The target is a DUF317 domain-containing protein.

Target sequence: MNIARHIALIDELCFRPFPAEHGPSDVGFGGPGHHVAVLETGDVPVGDPARRAVTVDQFEKGRDAVYEVLASRWGDVDPWNLQTVLLRTEREEIPGPWAWLAVRSGVAWLWEVRGTGRWLAVAVADRDPADAVRLLALVTETAPP

Starting binder: RRRRRRRLRREMRLFKEINELLQRLIERLRERARNGEDKESARKELKEILDRFEKLLRPGDIREMEIAIEILRRMLQ

Here is the predicted structure of the unmutated complex.
């Protein structure tokens, strides 16, 4: 796992113009007001929960290594629990990038990126056992709910 | 600073475990609510659980998070 590469990509996405349309990009996908970078993708077969758990642990270490670098620049943040966002989607409309993230990940490191008007969440997407485990960086101009 | 970041990472992992256990309990209660025989009881229990554990979805005392995990595990037995 290449943390320096992940940081360089996150830094670029903090200033990269957002796409006009939803769709794939060179780093993952995006759309109006957001980028999603897929920093890592697991290749564990569906139905192997022990191997999946090992991959999740590895990606969580990567997530936290990214945190160490970003926190040294932008300051420490508390863990953000996305479960409250997920529960709210059942009774109110939650902005697309945050609802999309909450269905896929339960926790994130979250910063408001000073001087950009953008928010960064770094998370491991592991909630759907039918989908690959991914390490994600979400960069968006939409404030968290 | 090193101890603070270790604590923050511990809280992150505790949140993940609480979230997983809570989601399993919520899904079990939703299934009972569709059952027909105890819909109202299941809905009331679901509301009580969400209210009870809402406080634990914020950064907080690690000891309380560990207690919440034990409570959730027992409820899922």

All structures and binding changes described here are computational predictions, not experimental observations.

## Variant 1: position 23

The first mutation is Q to D at position 23, in binder helix 1, where the glutamine hydrogen-bonds to target Q83. Versus the incumbent, the best design so far and here the starting one, the variant is predicted to bind about equally well and is not kept.

The aspartate retains the hydrogen bond and adds a salt bridge to target R127. The cost of stripping water from the charges may cancel the benefit of pairing them.

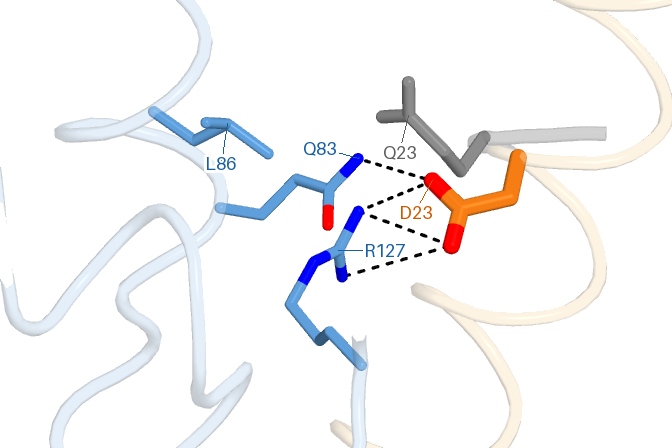
Q to D at position 23, with the old side chain gray, the new one orange, and target Q83, L86 and R127 blue. These views use one predicted model apiece and draw its polar contacts as dashes; the description keeps to bonds found in a majority of the models.

## Variant 2: position 12

M to D at position 12 replaces a helix 1 methionine that rests against target R63, P79, V107, A108 and W109. Benchmarked against the incumbent, the variant ranks far lower for predicted binding.

No reliable bound arrangement emerges. A likely reason is that this largely nonpolar patch accommodates a carboxylate poorly.

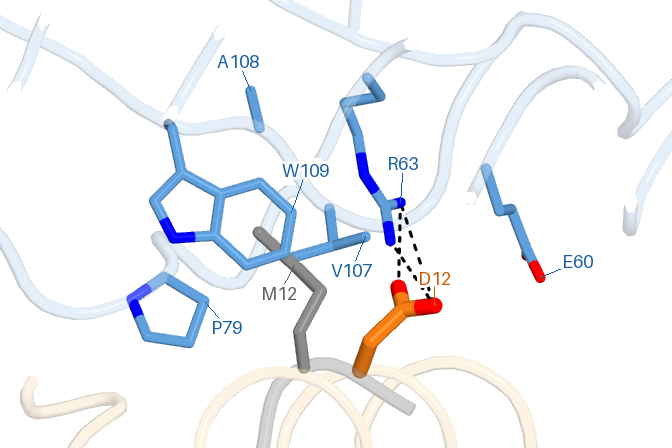
M to D at position 12, near target R63, P79, V107 and W109.

## Variant 3: positions 4 and 12

R to E at position 4 accompanies M to Y at position 12. Binder R4 lies against target D76 and forms a salt bridge with it, while the methionine covers the patch just described. After these mutations, the binder is expected to lose affinity relative to the incumbent.

Binder E4 now puts a negative charge beside target D76. The tyrosine hydrogen-bonds to target R63 and touches R63 and V107, but gives up P79, A108 and W109. Repulsion, lost packing or both could be responsible.

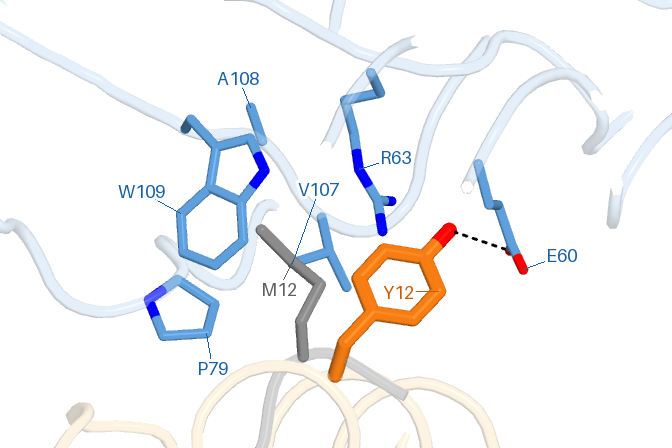
M to Y at position 12, near target R63, P79, V107 and W109.

## Variant 4: positions 19 and 20

Further along helix 1 come N to S at position 19 and E to A at position 20. The asparagine hydrogen-bonds to target N81 and the G106 backbone and leans on Q83; the glutamate sits near the similarly charged target D126. Versus the incumbent, the pair is predicted to bind worse.

The serine hydrogen-bonds to target Q83 and R127 instead, and the alanine makes no lasting contact. Removing a repulsion should help, so losing the asparagine's bonds is the likelier cause, although neither mutation is tested alone.

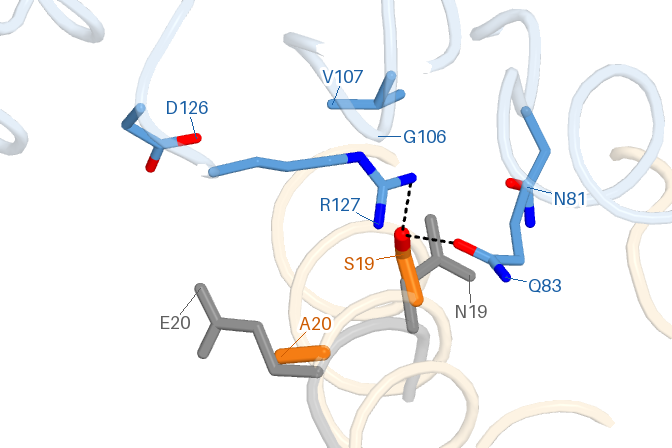
N to S at position 19 and E to A at position 20, with target N81, Q83, G106, D126 and R127.

## Variant 5: positions 8 and 41

This variant combines L to A at position 8 with S to G at position 41. The leucine, in helix 1, touches target W109; the serine, in helix 2, has no stable target partner. Benchmarked against the incumbent, it ranks higher for predicted binding, and both mutations carry forward.

The alanine still reaches target W109, and the glycine stays out of contact. Binder R5 gains packing on target A71 and D76, and binder R9 on target W109, while binder R4 loses its salt bridge to target D76. A smaller residue at position 8 may let the helix settle closer, though the glycine could also contribute.

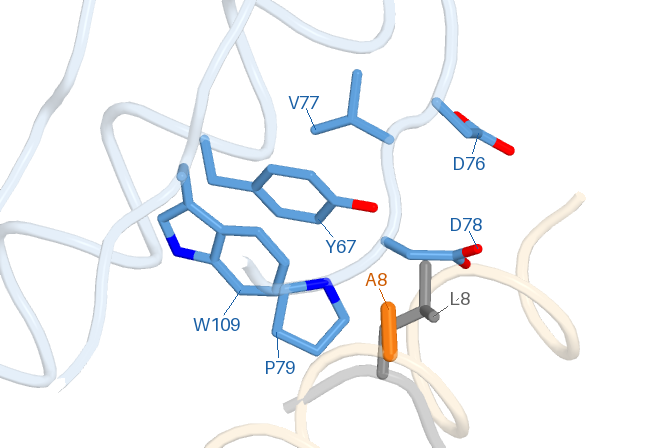
L to A at position 8, near target Y67, D76, P79 and W109.

## Variant 6: position 12

M to A at position 12 shortens the side chain lying against target R63, P79, V107, A108 and W109. After this mutation, the binder shows a predicted gain in affinity and becomes the incumbent.

The alanine keeps only target P79 and W109, but binder R5 now also packs against target E68 and S72. This single mutation earns the credit, plausibly because less bulk improves the seating of the whole helix.

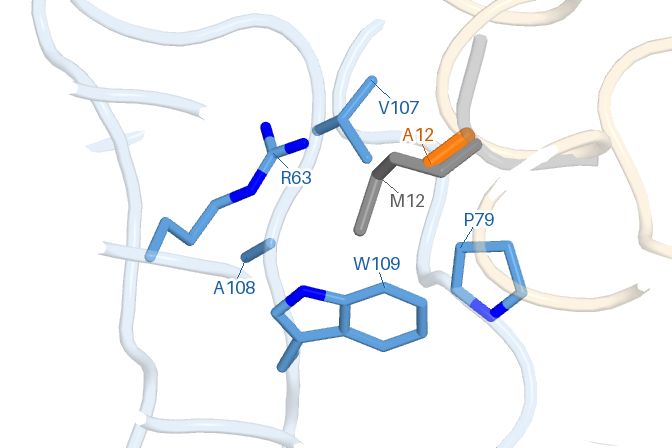
M to A at position 12, near target R63, P79, V107 and W109.

## Variant 7: position 19

N to Y at position 19 replaces the amide that hydrogen-bonds to target N81 and the G106 backbone. Versus the incumbent, the variant is predicted to bind far worse.

Its placement on the target is too uncertain to assign contacts. Taken with the serine variant, this suggests that the site needs asparagine's particular size and bonding geometry.

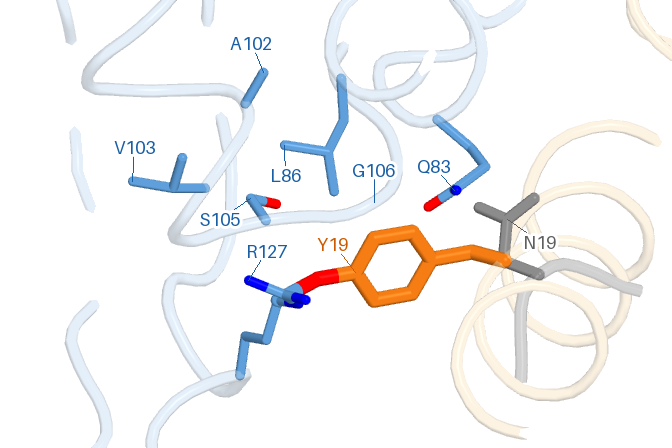
N to Y at position 19, near target Q83, L86, G106 and R127.

## Variant 8: positions 9 and 15

R to K at position 9 is paired with F to K at position 15, both in helix 1. The arginine contacts target D64 and W109 and forms a salt bridge with E68; the phenylalanine lies on target P79 and N81. Benchmarked against the incumbent, the variant ranks far lower for predicted binding.

Binder K9 preserves the arginine's contacts and adds target Y67. Binder K15 touches target P79 and hydrogen-bonds to its backbone, but leaves N81. Aromatic rings pack well against proline, so the missing ring is the stronger suspect.

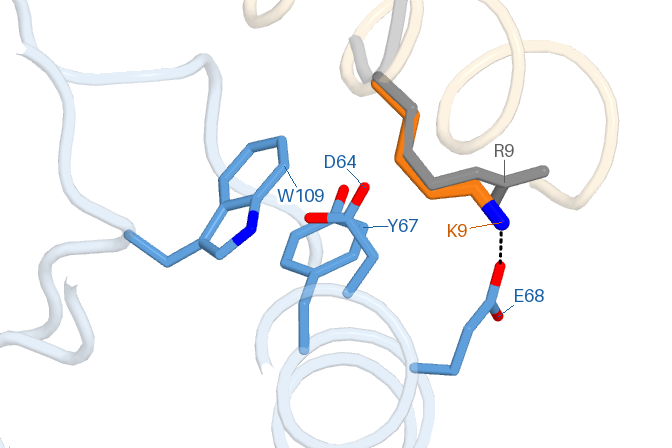
R to K at position 9, with target D64, Y67, E68 and W109.

## Variant 9: positions 11 and 15

Next are E to I at position 11 and F to T at position 15. The glutamate touches target P79 near the negative D78, one helical turn from the phenylalanine on target P79 and N81. After these mutations, the binder shows a large predicted loss in affinity relative to the incumbent.

The isoleucine meets target P79 and V107, while the threonine moves to target Q83 and G106. Binder R9 loses target W109, and binder L57 loses its packing on target N81. The binder appears to shift, and new salt bridges elsewhere evidently do not compensate.

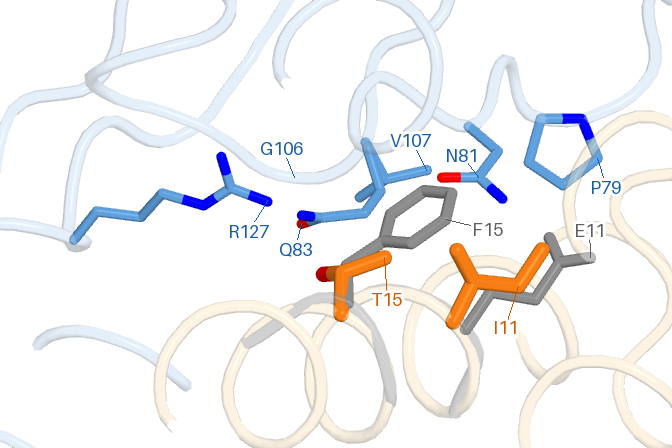
E to I at position 11 and F to T at position 15, with the old binder overlaid on the new pose near target P79, N81, Q83, G106 and V107.

## Variant 10: positions 8 and 15

A to I at position 8 enlarges a residue touching target W109, and F to Q at position 15 replaces the ring on target P79 and N81. Versus the incumbent, the pair is predicted to bind far worse.

The isoleucine adds target P79, the glutamine retains only target N81, and binder R5 slips off target A71 and S72. Extra bulk may lift the helix, compounding the loss of the ring.

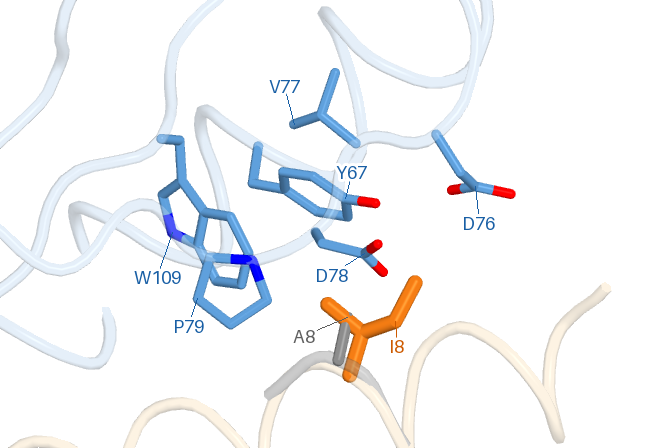
A to I at position 8, near target Y67, D76, P79 and W109.

## Variant 11: positions 9 and 67

R to F at position 9 comes with I to Q at position 67. The arginine touches target D64 and W109 and pairs with E68; the isoleucine, in helix 3, has no persistent target contact. Benchmarked against the incumbent, the variant ranks about equally for predicted binding and is not adopted.

The phenylalanine packs against target D64, Y67, E68 and W109, while the glutamine remains unengaged. Binder positions 5 and 9 both lose their salt bridges to target E68, so the ring's packing may roughly offset lost charge pairing.

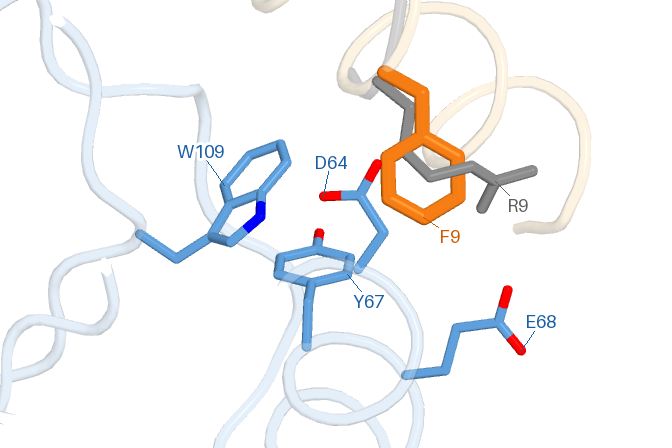
R to F at position 9, with target D64, Y67, E68 and W109.

## Variant 12: positions 8 and 12

A to K at position 8 and A to Q at position 12 replace the alanines facing target W109, the second of which also touches target P79. After these mutations, the binder is expected to show a large loss in affinity relative to the incumbent.

The modelled complex has no dependable geometry. Long polar side chains probably fit poorly where the helix approaches the target so closely, though their individual effects cannot be separated.

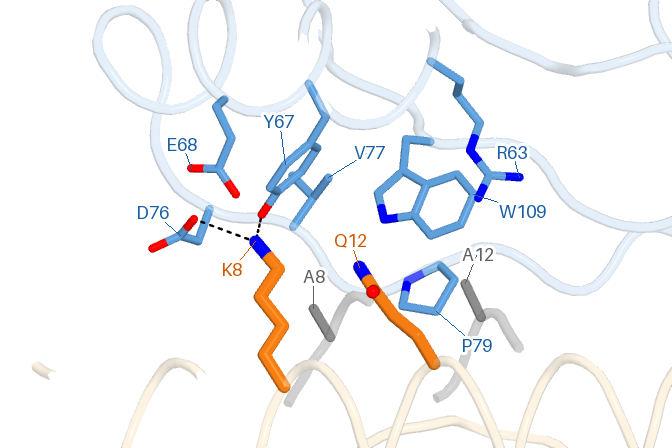
A to K at position 8 and A to Q at position 12, near target R63, Y67, P79 and W109.

## Variant 13: positions 48 and 58

E to R at position 48 lies in helix 2, and R to H at position 58 in the following loop. Neither original residue contacts the target consistently. Versus the incumbent, the variant is predicted to bind better, and both mutations are kept.

The new arginine finds no stable partner, and the histidine only grazes target T84. These contacts do not explain the gain.

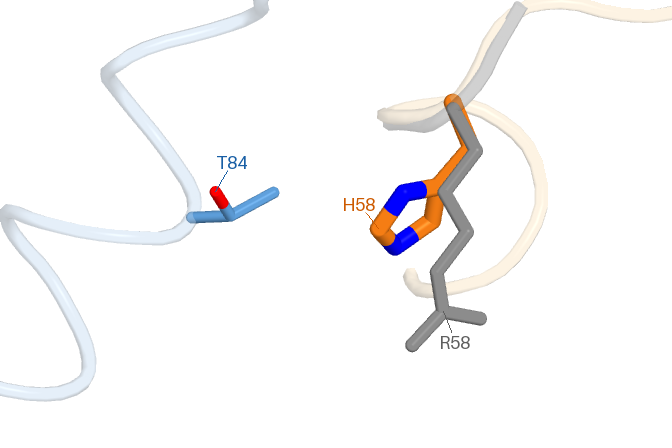
R to H at position 58, beside target T84.

## Variant 14: positions 9 and 26

R to L at position 9 joins I to N at position 26, both in helix 1. The arginine now lies against target D64, Y67 and W109 and pairs with E68; the isoleucine brushes target Q83 and L87. Benchmarked against the incumbent, the variant ranks lower for predicted binding.

The leucine touches the arginine's partners but cannot form a salt bridge, and the asparagine falls out of contact. Binder R5 also loses its bridge to target E68 and its packing on A71 and S72. Leucine may compensate less well than phenylalanine, or position 26 may need a nonpolar residue.

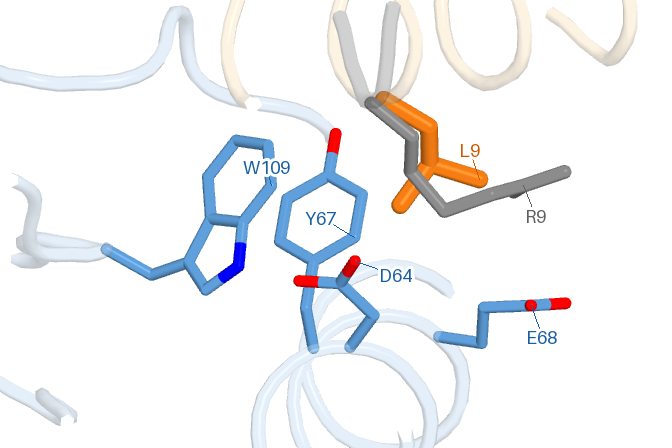
R to L at position 9, with target D64, Y67, E68 and W109.

## Variant 15: positions 9 and 15

R to F at position 9 replaces a charge partner of target E68, and F to Q at position 15 replaces the ring on target P79 and N81. After both, the binder's computed affinity falls far below the incumbent's.

Binder F9 packs as in variant 11, while binder Q15 touches target N81 and V107 but misses P79. Since variant 11 is roughly neutral, the loss probably traces to position 15.

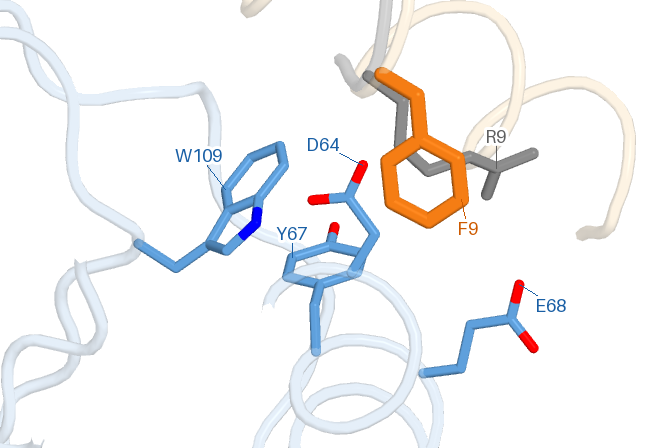
R to F at position 9, beside target D64, Y67, E68 and W109.

## Variant 16: positions 54 and 59

E to D at position 54 alters a helix 2 residue with no regular target contact, and P to K at position 59 replaces a loop proline resting on target D78. Versus the incumbent, the pair is predicted to bind about equally well and is not kept.

Neither new residue holds a contact. Binder L57 leaves target Q83 and T84 as binder H58 settles on T84, suggesting that this region can rearrange at little cost.

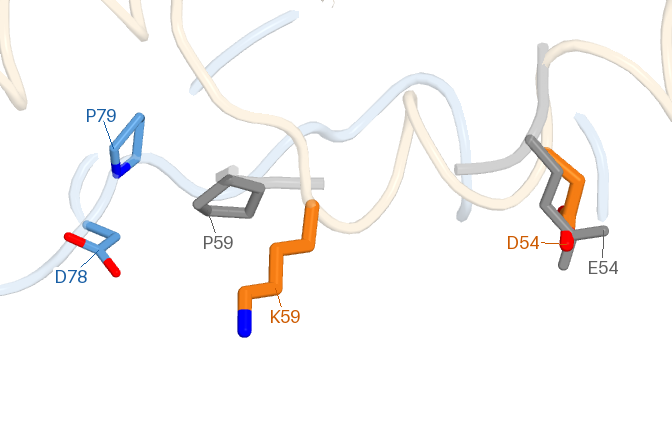
E to D at position 54 and P to K at position 59, with target D78 and P79.

## What the target asks of a binder

The best design is variant 13, predicted to bind far better than the start, with a confidently modelled interface. Its changed residues are A8, A12, G41, R48 and H58.

Final binder: RRRRRRRARREARLFKEINELLQRLIERLRERARNGEDKEGARKELKRILDRFEKLLHPGDIREMEIAIEILRRMLQ

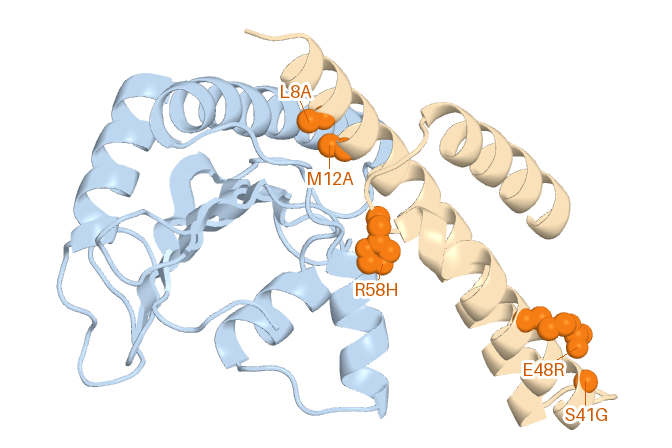
The final complex, with the target pale blue, the binder pale orange, and side chains that differ from the start as orange spheres.

The predictions favor an interface carried by binder helix 1, with small residues facing target W109: alanine at position 12 and, less certainly, at position 8. They favor phenylalanine at position 15, against target P79 and N81, and asparagine at position 19, bonded to target N81 and the G106 backbone.

Around this center, the favored design sets binder R4, R5, R9, K16 and R30 against acidic target residues, and binder L50 and L57 against the target helix bearing Q83, T84 and L87, although most of these binder positions go untested. Position 9 appears to tolerate an aromatic ring, and position 23 accepts aspartate.

The predictions argue against aspartate at position 12 and tyrosine at position 19. On the evidence of paired mutations, they also disfavor enlarging the two alanines, placing a negative charge beside target D76 and, most consistently, giving up the ring at position 15.